Interviewer: How does an antibody grip a surface that mixes positive charges, exposed backbone and greasy side chains? That is the problem posed by the death domain of mouse tumor necrosis factor receptor superfamily member 10B.

The target: KFIFEYCSDIVPFDSWNRLMRQLGLTDNQIQMVKAETLVTREALYQMLLKWRHQTGRSASINHLLDALEAVEERDAMEKIEDYA

The starting Fv: VH: QVQLVQSGAEVKKPGSSVKVSCKASGGISDDLFIGWVRQAPGQGLEWVGSVNLDSGNTNYARKFQGRVTITADKSSNIAYMELTSLRFEDTAVYYCAREELGPPYYYYYLGSWYLDVWGQGTTVTVSS VL: QSALTQPPSASGSPGQSVTISCTGTYNDPGDLDPVSWYQQHAGKVPKLMIFEVSKRPSGVPDRFSGSKSGNTASLTVSGLQAEDEADYYCSSDLQRDGVEVFGGGTKLTVL

Computed backbone of the complex, before any changes:
Amino acid sequence: KFIFEYCSDIVPFDSWNRLMRQLGLTDNQIQMVKAETLVTREALYQMLLKWRHQTGRSASINHLLDALEAVEERDAMEKIEDYA
Amino acid sequence: QVQLVQSGAEVKKPGSSVKVSCKASGGISDDLFIGWVRQAPGQGLEWVGSVNLDSGNTNYARKFQGRVTITADKSSNIAYMELTSLRFEDTAVYYCAREELGPPYYYYYLGSWYLDVWGQGTTVTVSS
Amino acid sequence: QSALTQPPSASGSPGQSVTISCTGTYNDPGDLDPVSWYQQHAGKVPKLMIFEVSKRPSGVPDRFSGSKSGNTASLTVSGLQAEDEADYYCSSDLQRDGVEVFGGGTKLTVL
């Protein structure tokens, strides 16, 4: 399972928008990805891909871990750190 | 068929600054990244950093953090690399290249960036 | 100081196969991040030969192949030809840290 798919399993749904804003997506970008995505679970995966594509190499695993900590999702952060 | 054309050769004194440009033309996509790679005479390739032409987002190698500024002019599709406090060791050919992102390759990898289209290079000579 | 180690030189006779290695010097015992390979003839700009370990861009002959095992990636040039004489660089997108690194380069000589 790709790491971004794993994120969809372990990051609480309530935190997805805050996480993606922390990573630098605009509200418009978040809503557009959601509108283009048929399955709710897929939406976080697609938002993370958008983040990687627009941000470049700085969209690193460490950047994701820092963002998870910043939005107070330490349990998810630790699970992703172990998975990587 | 993106093409990258760089500014001409520069001769600079130690302690000064240089700004090299890279103009992208052809089929330019959204979120086009331009990376910078240098090569000192007789030496290998060294990645300096990159910029997203649309957003201006930058990525820098740690070695150059603090001395390099990479910028973009979205309206003209030009990326710039400015290197300050020049030393003799900064004498090199500076290449720009388009950075592309491949699909995820491995379960824990994020898809890899690679440099598929290269500019012609800009020779920067630092001498007194 | 590169995180990727390449032999400084390699050689082969026309028609032979030559393999150039690229080994991660990171202290992590895990897999090497996927690598790309670049060819550079003397006085010329680099050219992408292999990306994402084993993929060839359009126009690169299939006698250039790439592979990876653990912490080492390999570029194999089969059916060696005189025009293959060049410097070869591996590079890796270090996805933990968000930077690109190049190996030191390998000068391939065709005997």

Designer: All structures and outcomes here are computed predictions, not measurements. Binder residues carry HC or LC, for heavy or light chain, and unprefixed residues are the target's. Numbering is sequential along each chain.

Interviewer: Does HC L110V/G111R, in CDR-H3, gain or lose predicted affinity?

Designer: Neither, so the start remains the working design. Valine gives up leucine's contacts with F4, R52 and S60, arginine only grazes the target, and both positions lose their backbone hydrogen bonds to R52. The pose shifts, which may compensate.

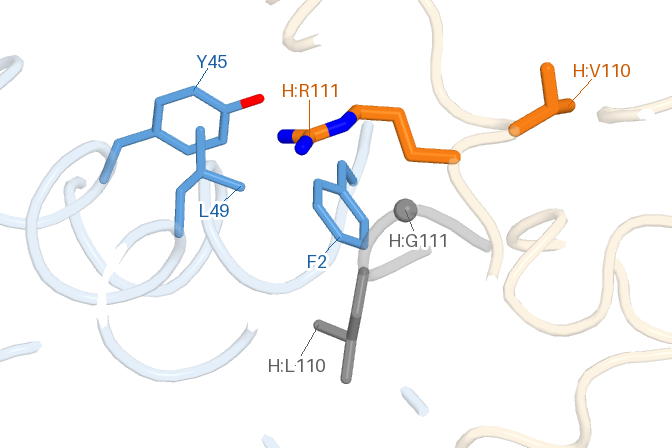
HC L110V/G111R near F2, Y45 and L49, with the old binder overlaid on the new pose, old side chains gray, new ones orange and target residues blue. Each close-up shows one of several predicted models, with close polar atoms joined by dashes; the description keeps to bonds found in a majority of the models.

Interviewer: Is HC L110I with LC R96Y, in CDR-L3, predicted to bind more tightly?

Designer: No, less tightly. Isoleucine keeps F4 and R52 but loses S60 and the backbone bond to R52. Tyrosine trades packing against N62 for A84. Either substitution could be responsible.

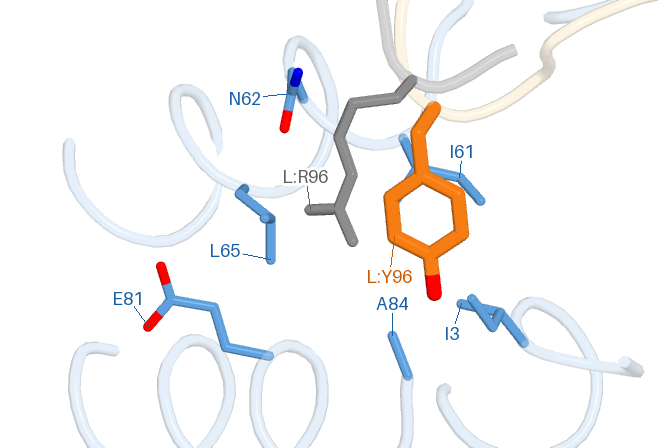
LC R96Y beside I61, N62 and A84.

Interviewer: Would HC N57L, in CDR-H2, with LC Q95M outcompete the working design?

Designer: Plausibly not; they are modelled as evenly matched. Leucine settles against T55, which asparagine only brushed, while HC N59 loses bonds to the target's backbone. Methionine keeps glutamine's backbone bond to I61, which needs no particular side chain.

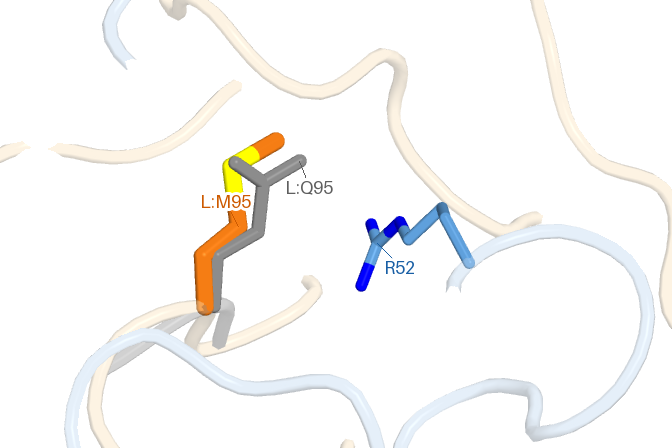
LC Q95M near R52.

Interviewer: Does HC G111L sacrifice predicted binding strength?

Designer: No, it is preserved. Glycine's backbone bond to R52 goes, and leucine merely skims the loop from G56 to S60. HC G102 picks up a bond to R52, perhaps offsetting the loss.

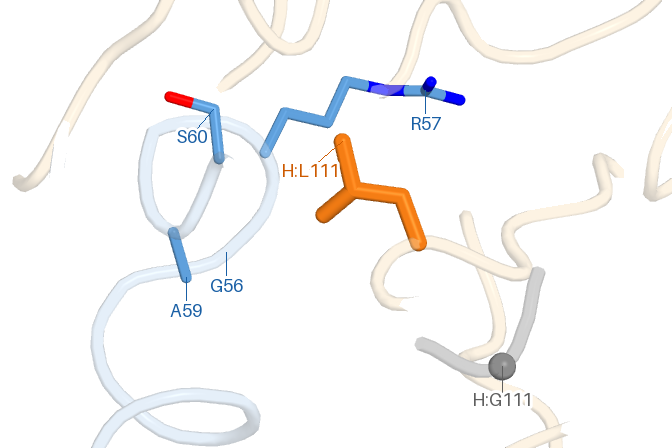
HC G111L by G56, R57, A59 and S60, with the old binder overlaid.

Interviewer: Does computed affinity rise or fall with HC L115I, in CDR-H3, and LC R96F?

Designer: It holds level. Isoleucine loses a faint contact with R57. Phenylalanine lies against I61 and A84 and keeps the backbone bonds to N62, so arginine's charge seems dispensable here.

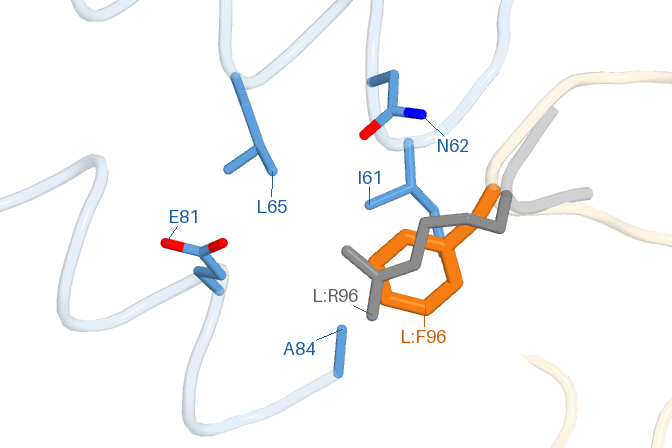
LC R96F beside I61, N62 and A84.

Interviewer: Is HC W113F, in CDR-H3, expected to bind more tightly?

Designer: Yes, and it becomes the working design. Phenylalanine keeps tryptophan's contacts with G56 and R57 and adds R52. The smaller ring may fit better between the arginines, apparently outweighing the loss of the salt bridge from HC D31 to K50.

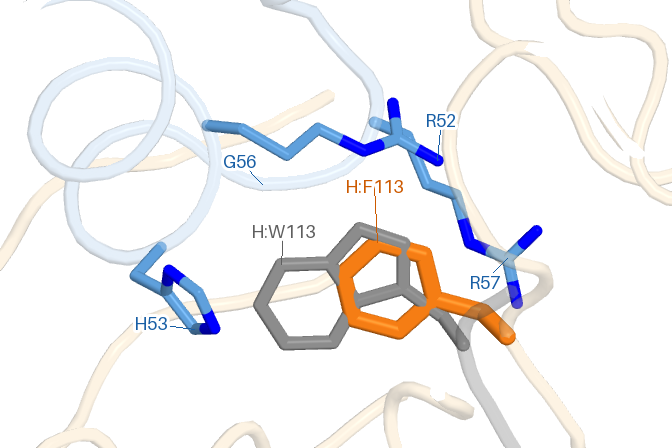
HC W113F among R52, H53, G56 and R57.

Interviewer: Would a candidate adding HC Y108D and LC Q95R outcompete that design?

Designer: No, it is predicted to lose. Neither residue at HC 108 holds the target, and LC 95 keeps its bond to I61. However, HC F113 slips from R52, and LC R96 loses its packing against I61 and N62. The new charges may act indirectly.

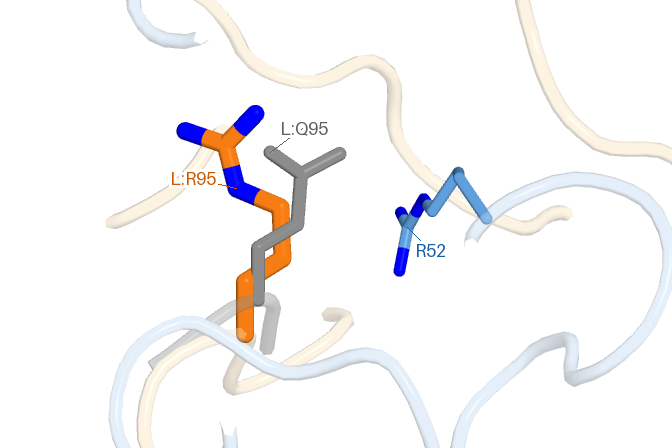
LC Q95R near R52.

Interviewer: Does HC Y109K with LC R96W cost any modelled strength?

Designer: No, strength improves, and both are carried forward. Lysine loosens tyrosine's contact with I3. Tryptophan retains the backbone bonds to N62 and spreads across I61, L65, E81 and A84. Its broad ring plausibly suits this partly hydrophobic patch, though the pairing prevents assigning credit.

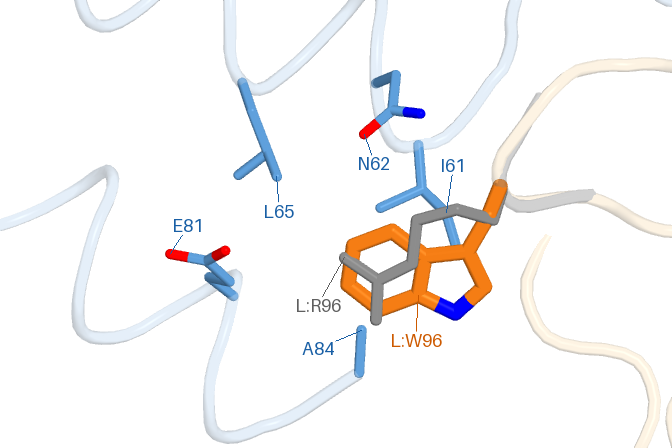
LC R96W beside I61, N62, L65, E81 and A84.

Interviewer: Is predicted affinity gained or lost with LC D93E, in CDR-L3?

Designer: Neither, so aspartate stays. It forms salt bridges with R52 and R57, whereas the longer glutamate pairs only with R52. This position's bridge to R57 appears expendable.

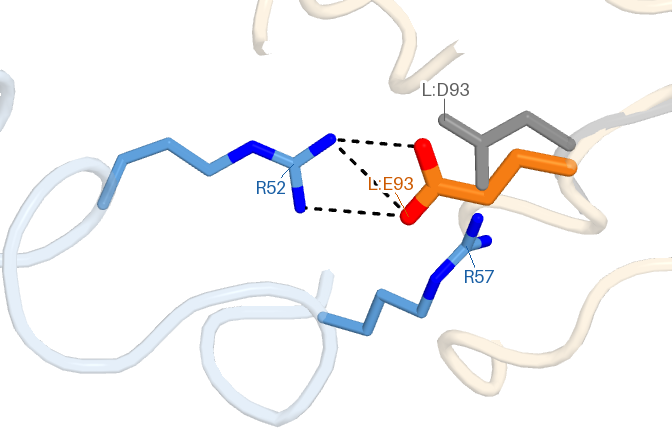
LC D93E beside R52 and R57.

Interviewer: Does HC Y105T with LC D93I tighten computed binding?

Designer: No, it loosens it greatly. HC 105 only brushes F2 either way. Isoleucine replaces aspartate's salt bridges with packing against R57 alone, while HC L110, HC G111 and HC F113 each lose a contact with R52. Leaving R52 poorly held may be the cost.

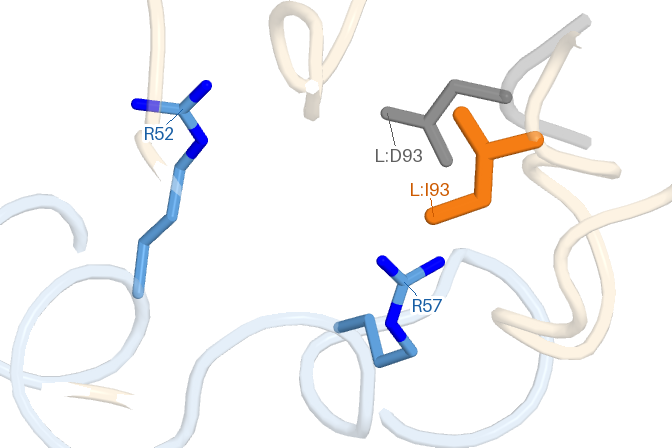
LC D93I beside R52 and R57.

Interviewer: Would HC P104L/F113V, both in CDR-H3, beat the working design?

Designer: No, it is expected to lose heavily. Leucine keeps proline's contact with F2 and exchanges L49 for F4. Valine reaches R57 but not R52 or G56, suggesting it is too small to replace the ring. Losing proline's rigidity could also matter.

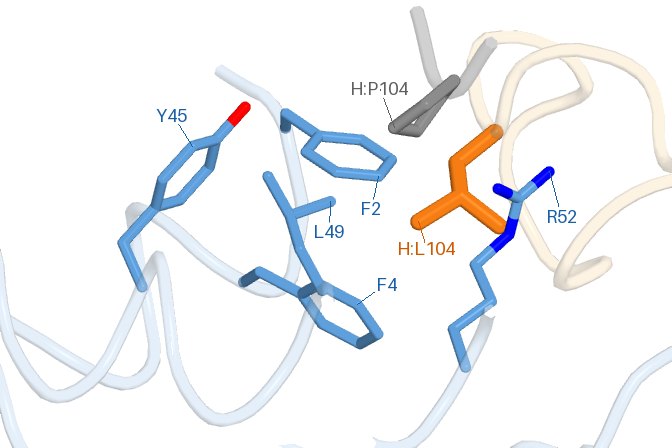
HC P104L near F2, F4 and L49.

Interviewer: Does HC P104I/F113D sacrifice predicted strength?

Designer: Yes, severely. The complex cannot be modelled reliably, so contacts offer no explanation. Aspartate might seem suited to neighbouring arginines, but this candidate again removes both the ring and the proline.

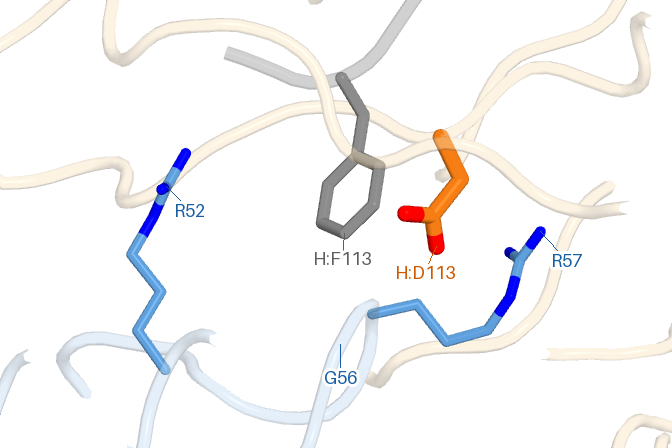
HC F113D with R52, G56 and R57.

Interviewer: Does HC K109Y with LC W96D gain or lose modelled affinity?

Designer: It loses a great deal. The restored tyrosine finds no lasting contact where lysine had faint ones. Aspartate forfeits tryptophan's packing and backbone bonds, and LC Q95 loses its bond to I61. A small acid probably fits poorly beside hydrophobic residues and E81.

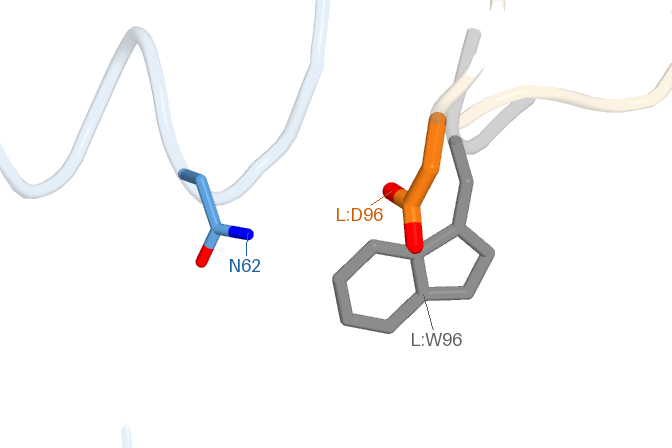
LC W96D near N62, with the old binder overlaid.

Interviewer: Is LC W96N alone predicted to bind more tightly?

Designer: No, far less tightly. Neutral asparagine also lets go of I61, N62, L65, E81 and A84. This isolates the position and suggests that a large side chain helps hold the loop's backbone against N62.

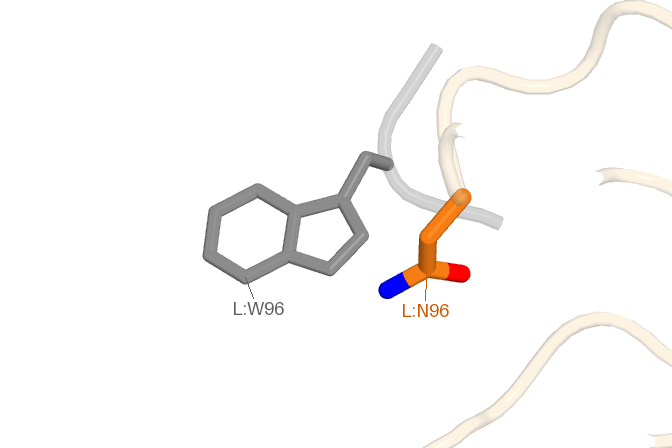
LC W96N with the old binder overlaid and no target residue close enough to draw.

Interviewer: Would HC L110Q outcompete the working design?

Designer: No, the prediction puts it far behind. Glutamine retains F4 and the backbone bond to R52 but loses leucine's packing against R52, S60 and I61. A polar amide is probably costly in this greasy spot.

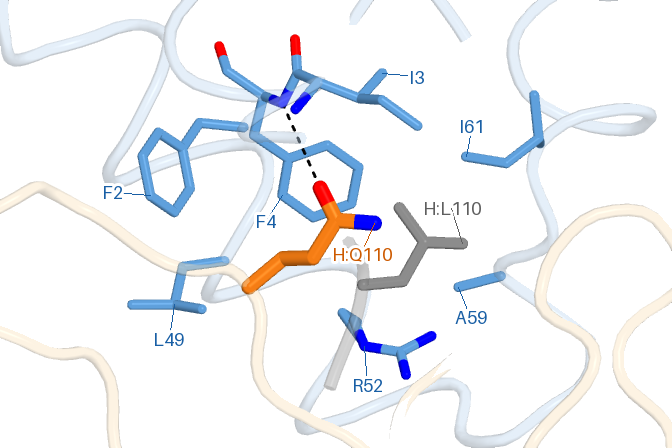
HC L110Q among F2, F4, R52 and I61.

Interviewer: Does LC D93W/D97Y give up computed binding strength?

Designer: No, strength improves, and both are kept. Tryptophan replaces the salt bridges by lying against R52, R57, A59 and S60, and it hydrogen-bonds to the backbone of R57. Tyrosine loses aspartate's bond to N62 and only skims the surface. Aromatic rings pair well with arginine, which may explain the gain, but neither substitution appears alone.

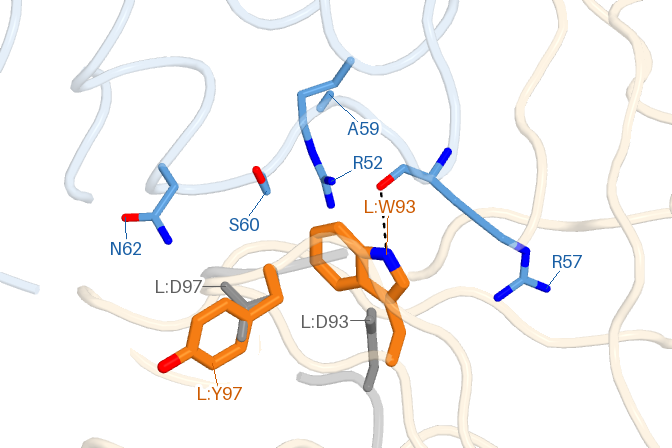
LC D93W/D97Y beside R52, R57, A59, S60 and N62.

Interviewer: Which design is best overall?

Designer: That one, combining HC Y109K/W113F with LC D93W/R96W/D97Y. It is predicted to bind far better than the start, with a confidently modelled interface.

Its sequence: VH: QVQLVQSGAEVKKPGSSVKVSCKASGGISDDLFIGWVRQAPGQGLEWVGSVNLDSGNTNYARKFQGRVTITADKSSNIAYMELTSLRFEDTAVYYCAREELGPPYYYYKLGSFYLDVWGQGTTVTVSS VL: QSALTQPPSASGSPGQSVTISCTGTYNDPGDLDPVSWYQQHAGKVPKLMIFEVSKRPSGVPDRFSGSKSGNTASLTVSGLQAEDEADYYCSSWLQWYGVEVFGGGTKLTVL

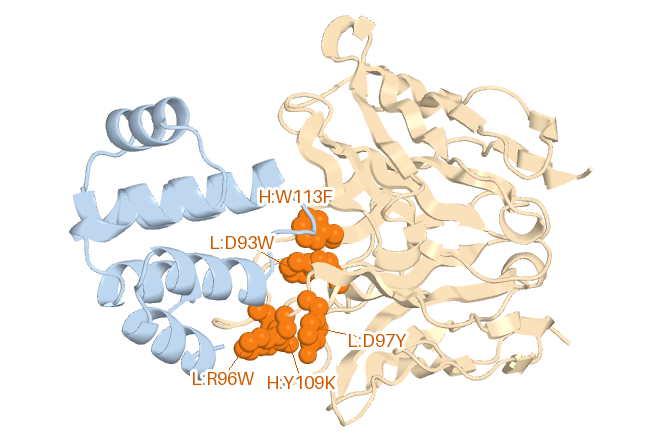
The final complex, with the target pale blue, the binder pale orange and substituted side chains as orange spheres.

Interviewer: So what does this target want from a binder?

Designer: The predictions favor aromatic rings around R52 and R57: phenylalanine at HC 113 and tryptophan at LC 93, the latter seen only alongside LC Y97. HC E99 and LC E100 supply salt bridges to R57. They also favor leucine at HC 110, against F4 and I61, and tryptophan at LC 96, with the CDR-L3 backbone bonded to I61 and N62.

They disfavor small polar residues at LC 96 and glutamine at HC 110. With less certainty, because the substitutions come in pairs, they argue against isoleucine at LC 93 and against giving up HC P104 together with the ring at HC 113. Despite the site's positive charges, the predicted gains accompany broader packing rather than added acids.